Student: The target is dephospho-CoA kinase from Atopostipes suicloacalis: MTKILGLTGGIASGKSTVSAYLGSLNLPIIDADLIAREVMKAGSPAISEICEQFGADMLLANGELDRKKLGDVIFASPEKRNQLNDIVQGRIRAEIKRQLSECQKKNPPLIILDIPLLYEEEYENQVDEIMVVYVDVDIQKARLRNRNKELTEEEALNRILSQMPLIEKAELADILIDNNGTIENTLSQVRKWLKTVVPEIEFAE

The starting nanobody, numbered sequentially, is: QVQLVETGGGLVQPGGSLRLSCTASGFIFNISYMTWYRQAPGKQRELVAVIMVRRDWTNYTDSVRGRFTISRDNTKNMVYLQMNSLKPEDTAVYYCNVNSEDSWGQGTQVTVSS

Structure prediction before any mutation:
Amino acid sequence: MTKILGLTGGIASGKSTVSAYLGSLNLPIIDADLIAREVMKAGSPAISEICEQFGADMLLANGELDRKKLGDVIFASPEKRNQLNDIVQGRIRAEIKRQLSECQKKNPPLIILDIPLLYEEEYENQVDEIMVVYVDVDIQKARLRNRNKELTEEEALNRILSQMPLIEKAELADILIDNNGTIENTLSQVRKWLKTVVPEIEFAE
Amino acid sequence: QVQLVETGGGLVQPGGSLRLSCTASGFIFNISYMTWYRQAPGKQRELVAVIMVRRDWTNYTDSVRGRFTISRDNTKNMVYLQMNSLKPEDTAVYYCNVNSEDSWGQGTQVTVSS
Repeated sequence: MTKILGLTGGIASGKSTVSAYLGSLNLPIIDADLIAREVMKAGSPAISEICEQFGADMLLANGELDRKKLGDVIFASPEKRNQLNDIVQGRIRAEIKRQLSECQKKNPPLIILDIPLLYEEEYENQVDEIMVVYVDVDIQKARLRNRNKELTEEEALNRILSQMPLIEKAELADILIDNNGTIENTLSQVRKWLKTVVPEIEFAE
Repeated sequence: QVQLVETGGGLVQPGGSLRLSCTASGFIFNISYMTWYRQAPGKQRELVAVIMVRRDWTNYTDSVRGRFTISRDNTKNMVYLQMNSLKPEDTAVYYCNVNSEDSWGQGTQVTVSS
């Protein structure tokens, strides 16, 4: 029936290129980063719960969280740090599950869960297959330094190595998308896979 | 904004042990990794150890593997570095970090000297 694809990658792997392409095909995408931002917007249920637990004075006049004041409060108290984390993380996971359930009711052939930290946050059990967008560590370094010209090669490597190596994620993947070459080569691999799961899918051009 | 407070440094003889602690606080959500870095005088900051917050996964730079152990207490949002068999080349200011962001505490000095 509906196949659920987990889409992930690593620092500077180019996952966003693949995600943007899948979105251009009008495939349903559940975006974990977007959900995290929406959960923390002014006026959200998460903000209301934070105010209930920590006091209404945690809000600025514009309805946004006073992040410095909240930070000071939770810095002094491990219990309050855990309380805040439970509110925020619980609502993010619930919203991902809610959006997934709503998409499944429409019986689409494919749903994309775009989760950069899929392995780190234990989302393997929420998906049928995992697609990893892969590049070699040298390409990761080059792309990261291009985005941040102030980084030395060693600093860029340290950032990459401070997370699970992309090769380890690739070894766990069901589908590996090689993004070392051109964007068109990357997208060709995505199209080839898409044809196996959505045979009637149409591509522009 | 993240606030990082490192403690537990000190002066120790070669072969000795120290345990560093770090509290990561402030407005942080989606913490997936906690790390220890170190910076010796005249050198760049280098990775020492990393731990995933939610999974049983760690990694270490080669020079400390087998001697240092990173661990965490998620109920307190704390991360620790147990440093055994310390060598003079381990002398540095040690810093913790969350998700390898560009926000640093004051660090804690570790000095290994006869």

All structures and effects on binding here are computational predictions, not measurements.

The first step puts asparagine in place of the binder's Ile31, serine in place of Tyr33, glutamine in place of Thr35 and glutamine in place of Arg54. Gain, loss or neutral?

Tutor: A large predicted loss, with no reliable pose. In CDR1, Tyr33 hydrogen-bonds to the target's Glu120 and Met164 backbone, while CDR2's Arg54 forms a salt bridge with target Glu121. Serine is much shorter and glutamine uncharged, but no single substitution can be blamed.

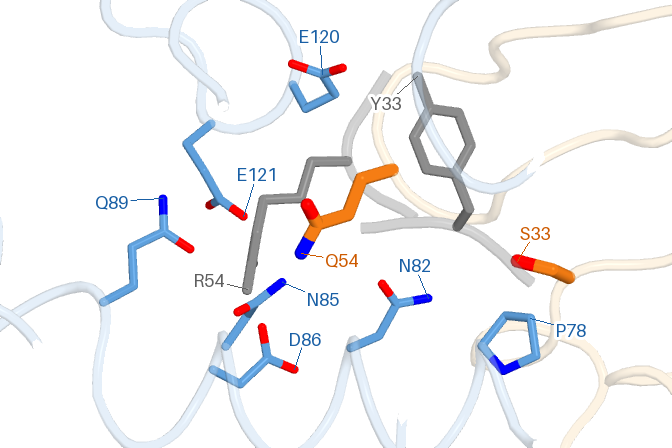
Glutamine in place of Arg54 and serine in place of Tyr33 near target Glu120 and Glu121, with old side chains gray, new ones orange and the target blue. Dashes in these pictures mark polar contacts in a single prediction; the text goes by what most predictions agree on, which may be fewer bonds.

Student: Is tyrosine in place of Trp57, in CDR2, bad news for binding?

Tutor: Yes, predicted binding suffers badly. Tryptophan lies against the target's Met164 and Pro165 and hydrogen-bonds to its Glu168. Tyrosine's smaller ring may be unable to do both.

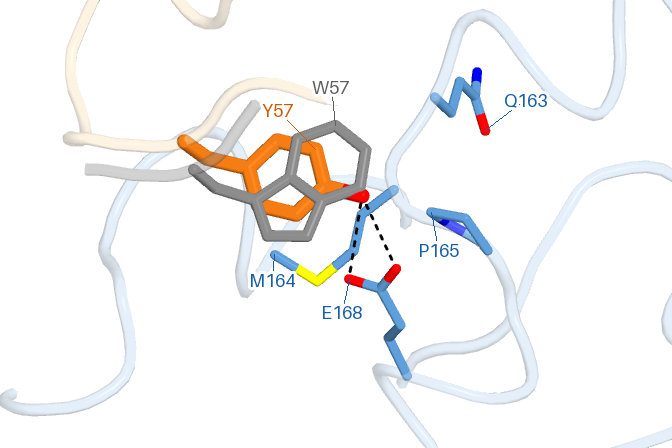
Tyrosine in place of Trp57, beside target Met164, Pro165 and Glu168.

Student: What happens with aspartate in place of Phe27, valine in place of Tyr33, tyrosine in place of Arg55 and leucine in place of Asn99?

Tutor: Modelled binding gets far weaker. Phe27 loses the ring that rests on the target's Met40, Leu65, Arg67 and Leu70, and Arg55 loses the charge that pairs with target Glu124. Tyr33's hydroxyl goes too, so there are several suspects.

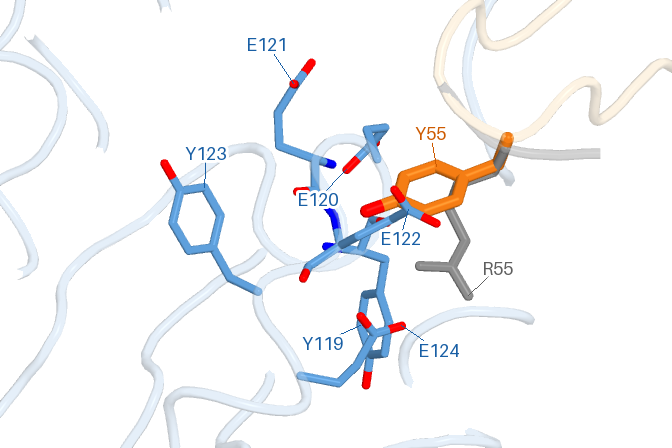
Tyrosine in place of Arg55, overlaid on the earlier pose near target Tyr119 and Glu124.

Student: Would tryptophan in place of Phe27, in CDR1, count as affinity maturation?

Tutor: Yes, predicted affinity rises. Tryptophan keeps phenylalanine's contacts and also reaches the target's Ile74 and Leu84, probably covering this largely hydrophobic patch more fully. Although the binder's Lys76 lets go of target Pro78 and Arg81, this becomes the working design.

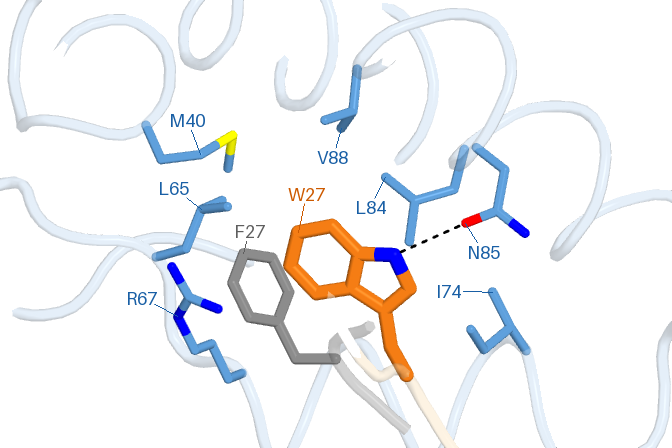
Tryptophan in place of Phe27, among target Met40, Arg67, Ile74 and Leu84.

Student: How would you label valine in place of Phe29, in the same loop?

Tutor: A large computed loss. Phenylalanine nestles against the target's Met40 and Val88. Valine is also hydrophobic, but may be too short to reach them.

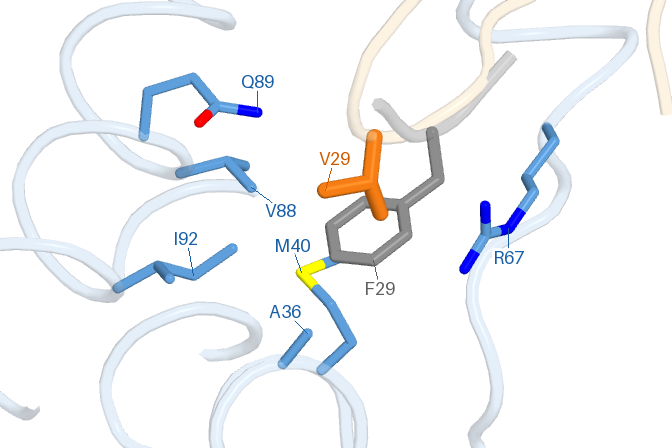
Valine in place of Phe29, near target Met40 and Val88.

Student: Does leucine in place of Phe29 hurt binding?

Tutor: Yes, severely, in the prediction. Leucine is longer than valine, yet it too leaves no dependable pose. With the loop as it stands, the target's Met40 and Val88 seem to need the broad ring.

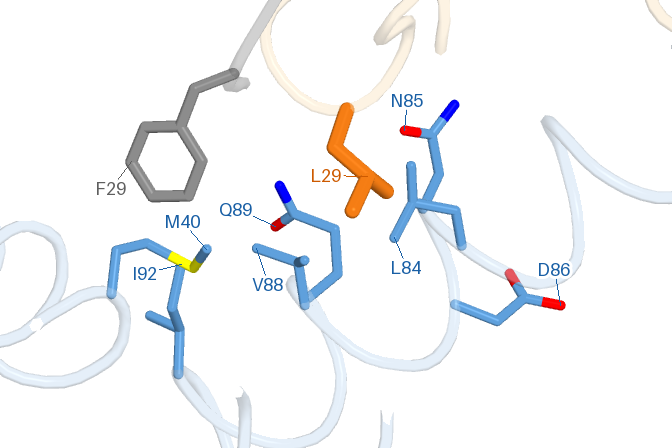
Leucine in place of Phe29, overlaid on the earlier pose near target Met40 and Val88.

Student: What if we go with tyrosine in place of Trp57, now that Trp27 is present?

Tutor: Predicted binding again falls sharply. Trp57 here spans the target's Gln163, Met164 and Pro165 while bonding to its Glu168. The gain in CDR1 does not appear to make that role dispensable.

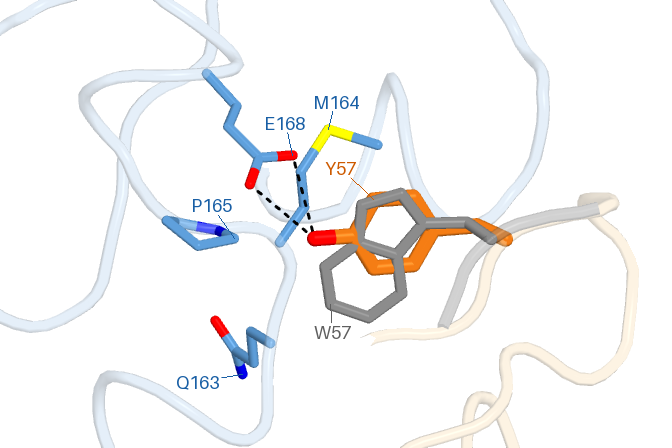
Tyrosine in place of Trp57, with target Gln163 to Pro165 and Glu168.

Student: Would affinity mature with asparagine in place of Ser32, glutamate in place of Arg54, aspartate in place of Asn59 and glycine in place of Ser100?

Tutor: No, computed affinity erodes greatly. Ser32 and Arg54 both engage the target's Glu121, and CDR3's Ser100 hydrogen-bonds to target Ser162. Turning a salt bridge into facing negative charges is a plausible cause, though this step does not isolate it.

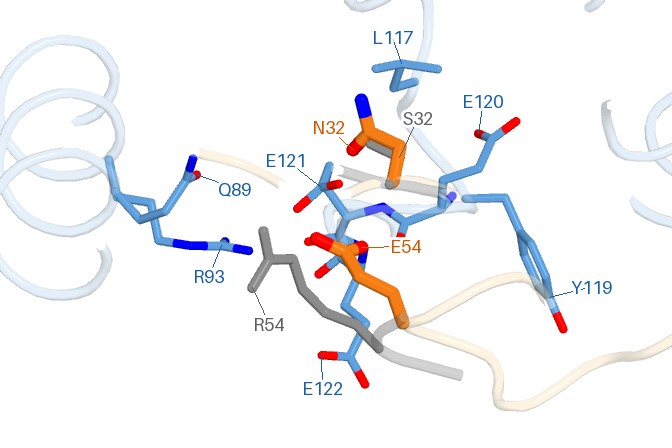
Glutamate in place of Arg54 and asparagine in place of Ser32, overlaid on the earlier pose near target Glu121.

Student: Take aspartate in place of Gly26, leucine in place of Phe29, proline in place of Ser32 and isoleucine in place of Ser100. Gain, loss or neutral?

Tutor: A predicted gain, and all four enter the working design. Leu29 sits against the target's Leu84 and Asn85, its backbone bonding to target Gln89. Pro32 trades serine's hydrogen bond for packing against target Leu117 and Glu120. Asp26 loses glycine's backbone bond to target Arg81, and Ile100 makes no lasting contact, but the binder's Asn99 takes over the bond to target Ser162. Trp27, meanwhile, leaves target Met40.

Leucine fared badly alone, so its companions may reseat the loop to suit it. The credit belongs to the set.

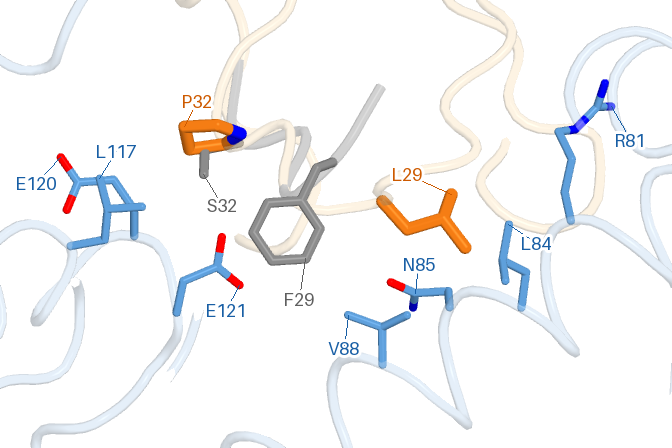
Leucine in place of Phe29 and proline in place of Ser32, near target Leu84, Asn85, Leu117 and Glu120.

Student: Is valine in place of Asn59, in CDR2, bad news?

Tutor: Yes, modelled binding suffers heavily. Asparagine only grazes the target's Pro165, so the contacts do not explain this.

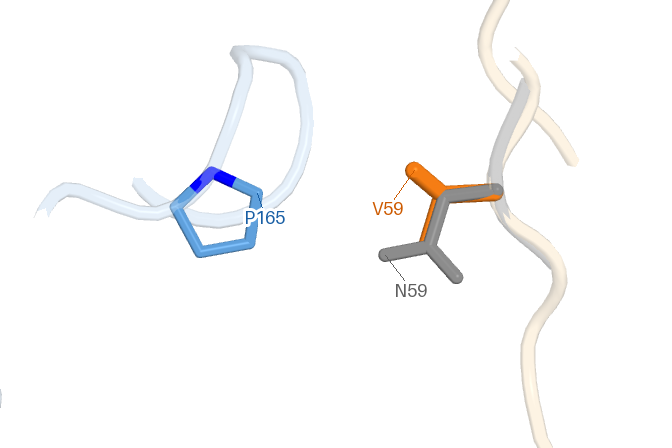
Valine in place of Asn59, overlaid on the earlier pose beside target Pro165.

Student: What happens with phenylalanine in place of Trp27, threonine in place of Asn30, serine in place of Pro32 and glycine in place of Asp56?

Tutor: Binding is predicted to weaken greatly. Asn30 and Asp56 have little or no contact, whereas Trp27 leans on the target's Arg67 and Pro32 on its Leu117 and Glu120. Restoring the starting residues at those two positions might undo the arrangement that accommodates Leu29, but the cause remains uncertain.

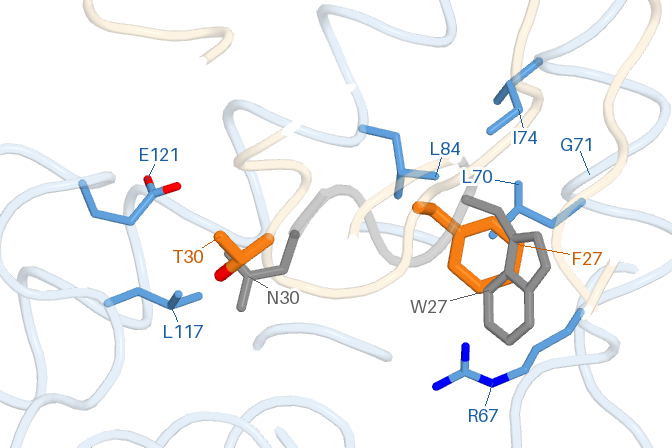
Phenylalanine in place of Trp27 and threonine in place of Asn30, near target Arg67, Leu117 and Glu121.

Student: Is lysine in place of Arg54 an affinity-maturing substitution?

Tutor: No, predicted affinity stays about flat. Lysine preserves the packing and salt bridge with the target's Glu121, though it comes near the like charge of target Arg93. Either positive side chain seems to serve, and the working design keeps arginine.

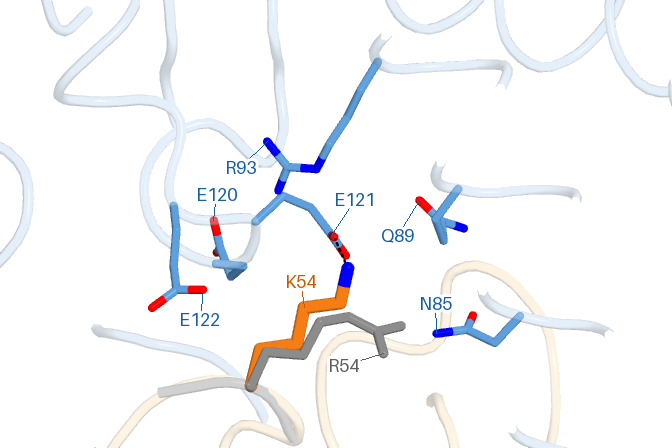
Lysine in place of Arg54, near target Arg93 and Glu121.

Student: How would you label asparagine in place of its neighbor, Arg55?

Tutor: A large predicted loss. Arginine bonds to the target's Tyr119 backbone, lies along its Glu120 and Glu122, and forms a salt bridge with its Glu124. Short, neutral asparagine probably cannot satisfy this acidic stretch.

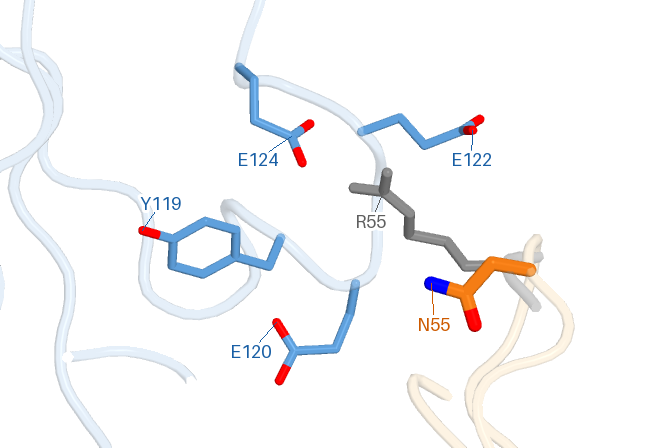
Asparagine in place of Arg55, overlaid on the earlier pose near target Tyr119, Glu120, Glu122 and Glu124.

Student: Does glutamate in place of Trp27 spell trouble?

Tutor: Yes, computed binding drops steeply. Tryptophan rests on the target's Arg67, so a negative charge might look attractive. But the surrounding patch is largely hydrophobic, and probably suits a ring far better than a carboxylate.

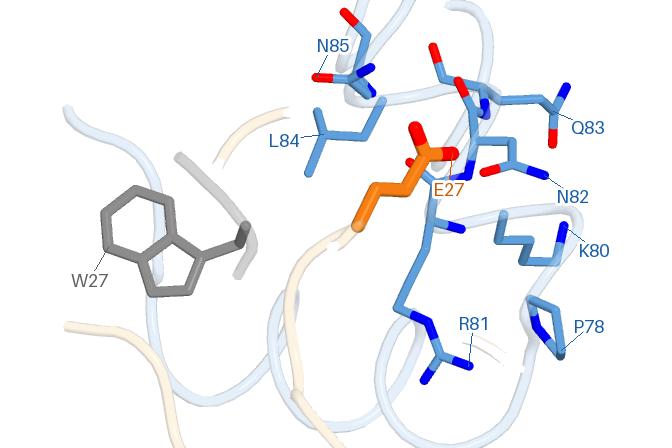
Glutamate in place of Trp27, overlaid on the earlier pose with target Arg81, Leu84 and Asn85.

Student: What happens with tyrosine in place of Trp27?

Tutor: Predicted binding is roughly unchanged. Tyrosine gives up the target's Arg67 and settles against its Leu70, Ile74, Leu84 and Val88, suggesting that a large ring can fit here in different ways. The working design keeps tryptophan.

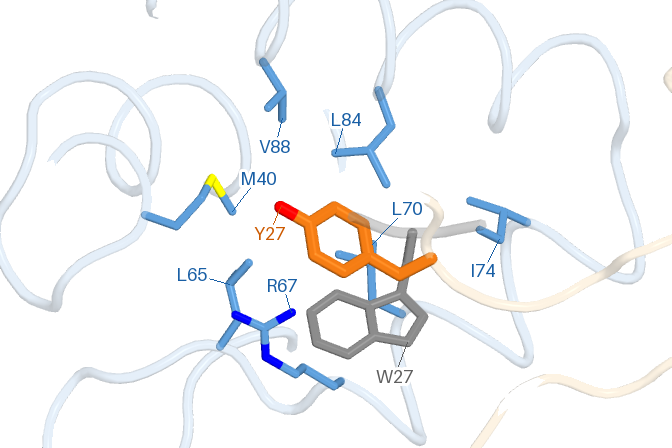
Tyrosine in place of Trp27, among target Leu70, Ile74, Leu84 and Val88.

Student: Would leucine in place of Tyr33, in CDR1, mature affinity?

Tutor: No, modelled affinity falls a long way. Tyrosine fits against the target's Glu120, Gln163 and Met164, hydrogen-bonding to that glutamate and the methionine's backbone. Leucine offers neither ring nor hydroxyl, which probably explains the loss.

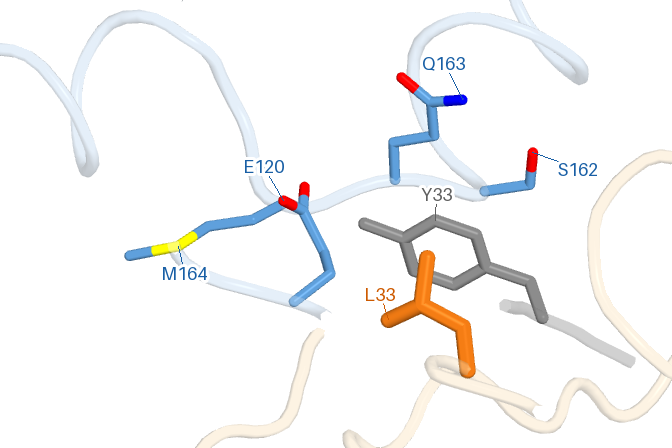
Leucine in place of Tyr33, near target Glu120, Gln163 and Met164.

Student: Which design comes out best overall?

Tutor: The one carrying Asp26, Trp27, Leu29, Pro32 and Ile100. It is predicted to bind far better than the start, with moderate confidence in its interface: QVQLVETGGGLVQPGGSLRLSCTASDWILNIPYMTWYRQAPGKQRELVAVIMVRRDWTNYTDSVRGRFTISRDNTKNMVYLQMNSLKPEDTAVYYCNVNIEDSWGQGTQVTVSS

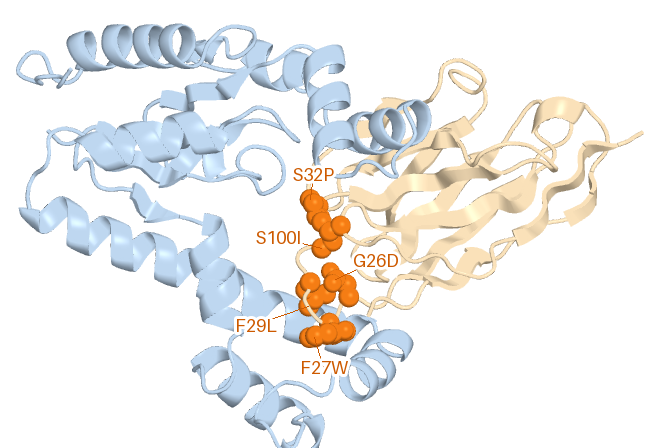
The whole final complex, with the target pale blue, the binder pale orange and side chains that differ from the start as orange spheres.

Student: So what does this target want from a binder?

Tutor: The predictions favor positive side chains facing the target's acidic loop from Glu120 to Glu124: arginine at binder position 55, and arginine or lysine at 54. They favor Tyr33 and Trp57, rings that both pack and hydrogen-bond around the target's Met164. Binder position 27 suits tryptophan or tyrosine against the target's helical patch. Position 29 depends on context, favoring phenylalanine in the original loop and accepting leucine alongside Asp26, Pro32 and Ile100.

They argue against an acid at binder position 27, a short neutral side chain at 55, smaller residues at 33 or 57, and valine at 59. They also favor judging CDR1 substitutions together, since one that is costly alone can belong to a better combination.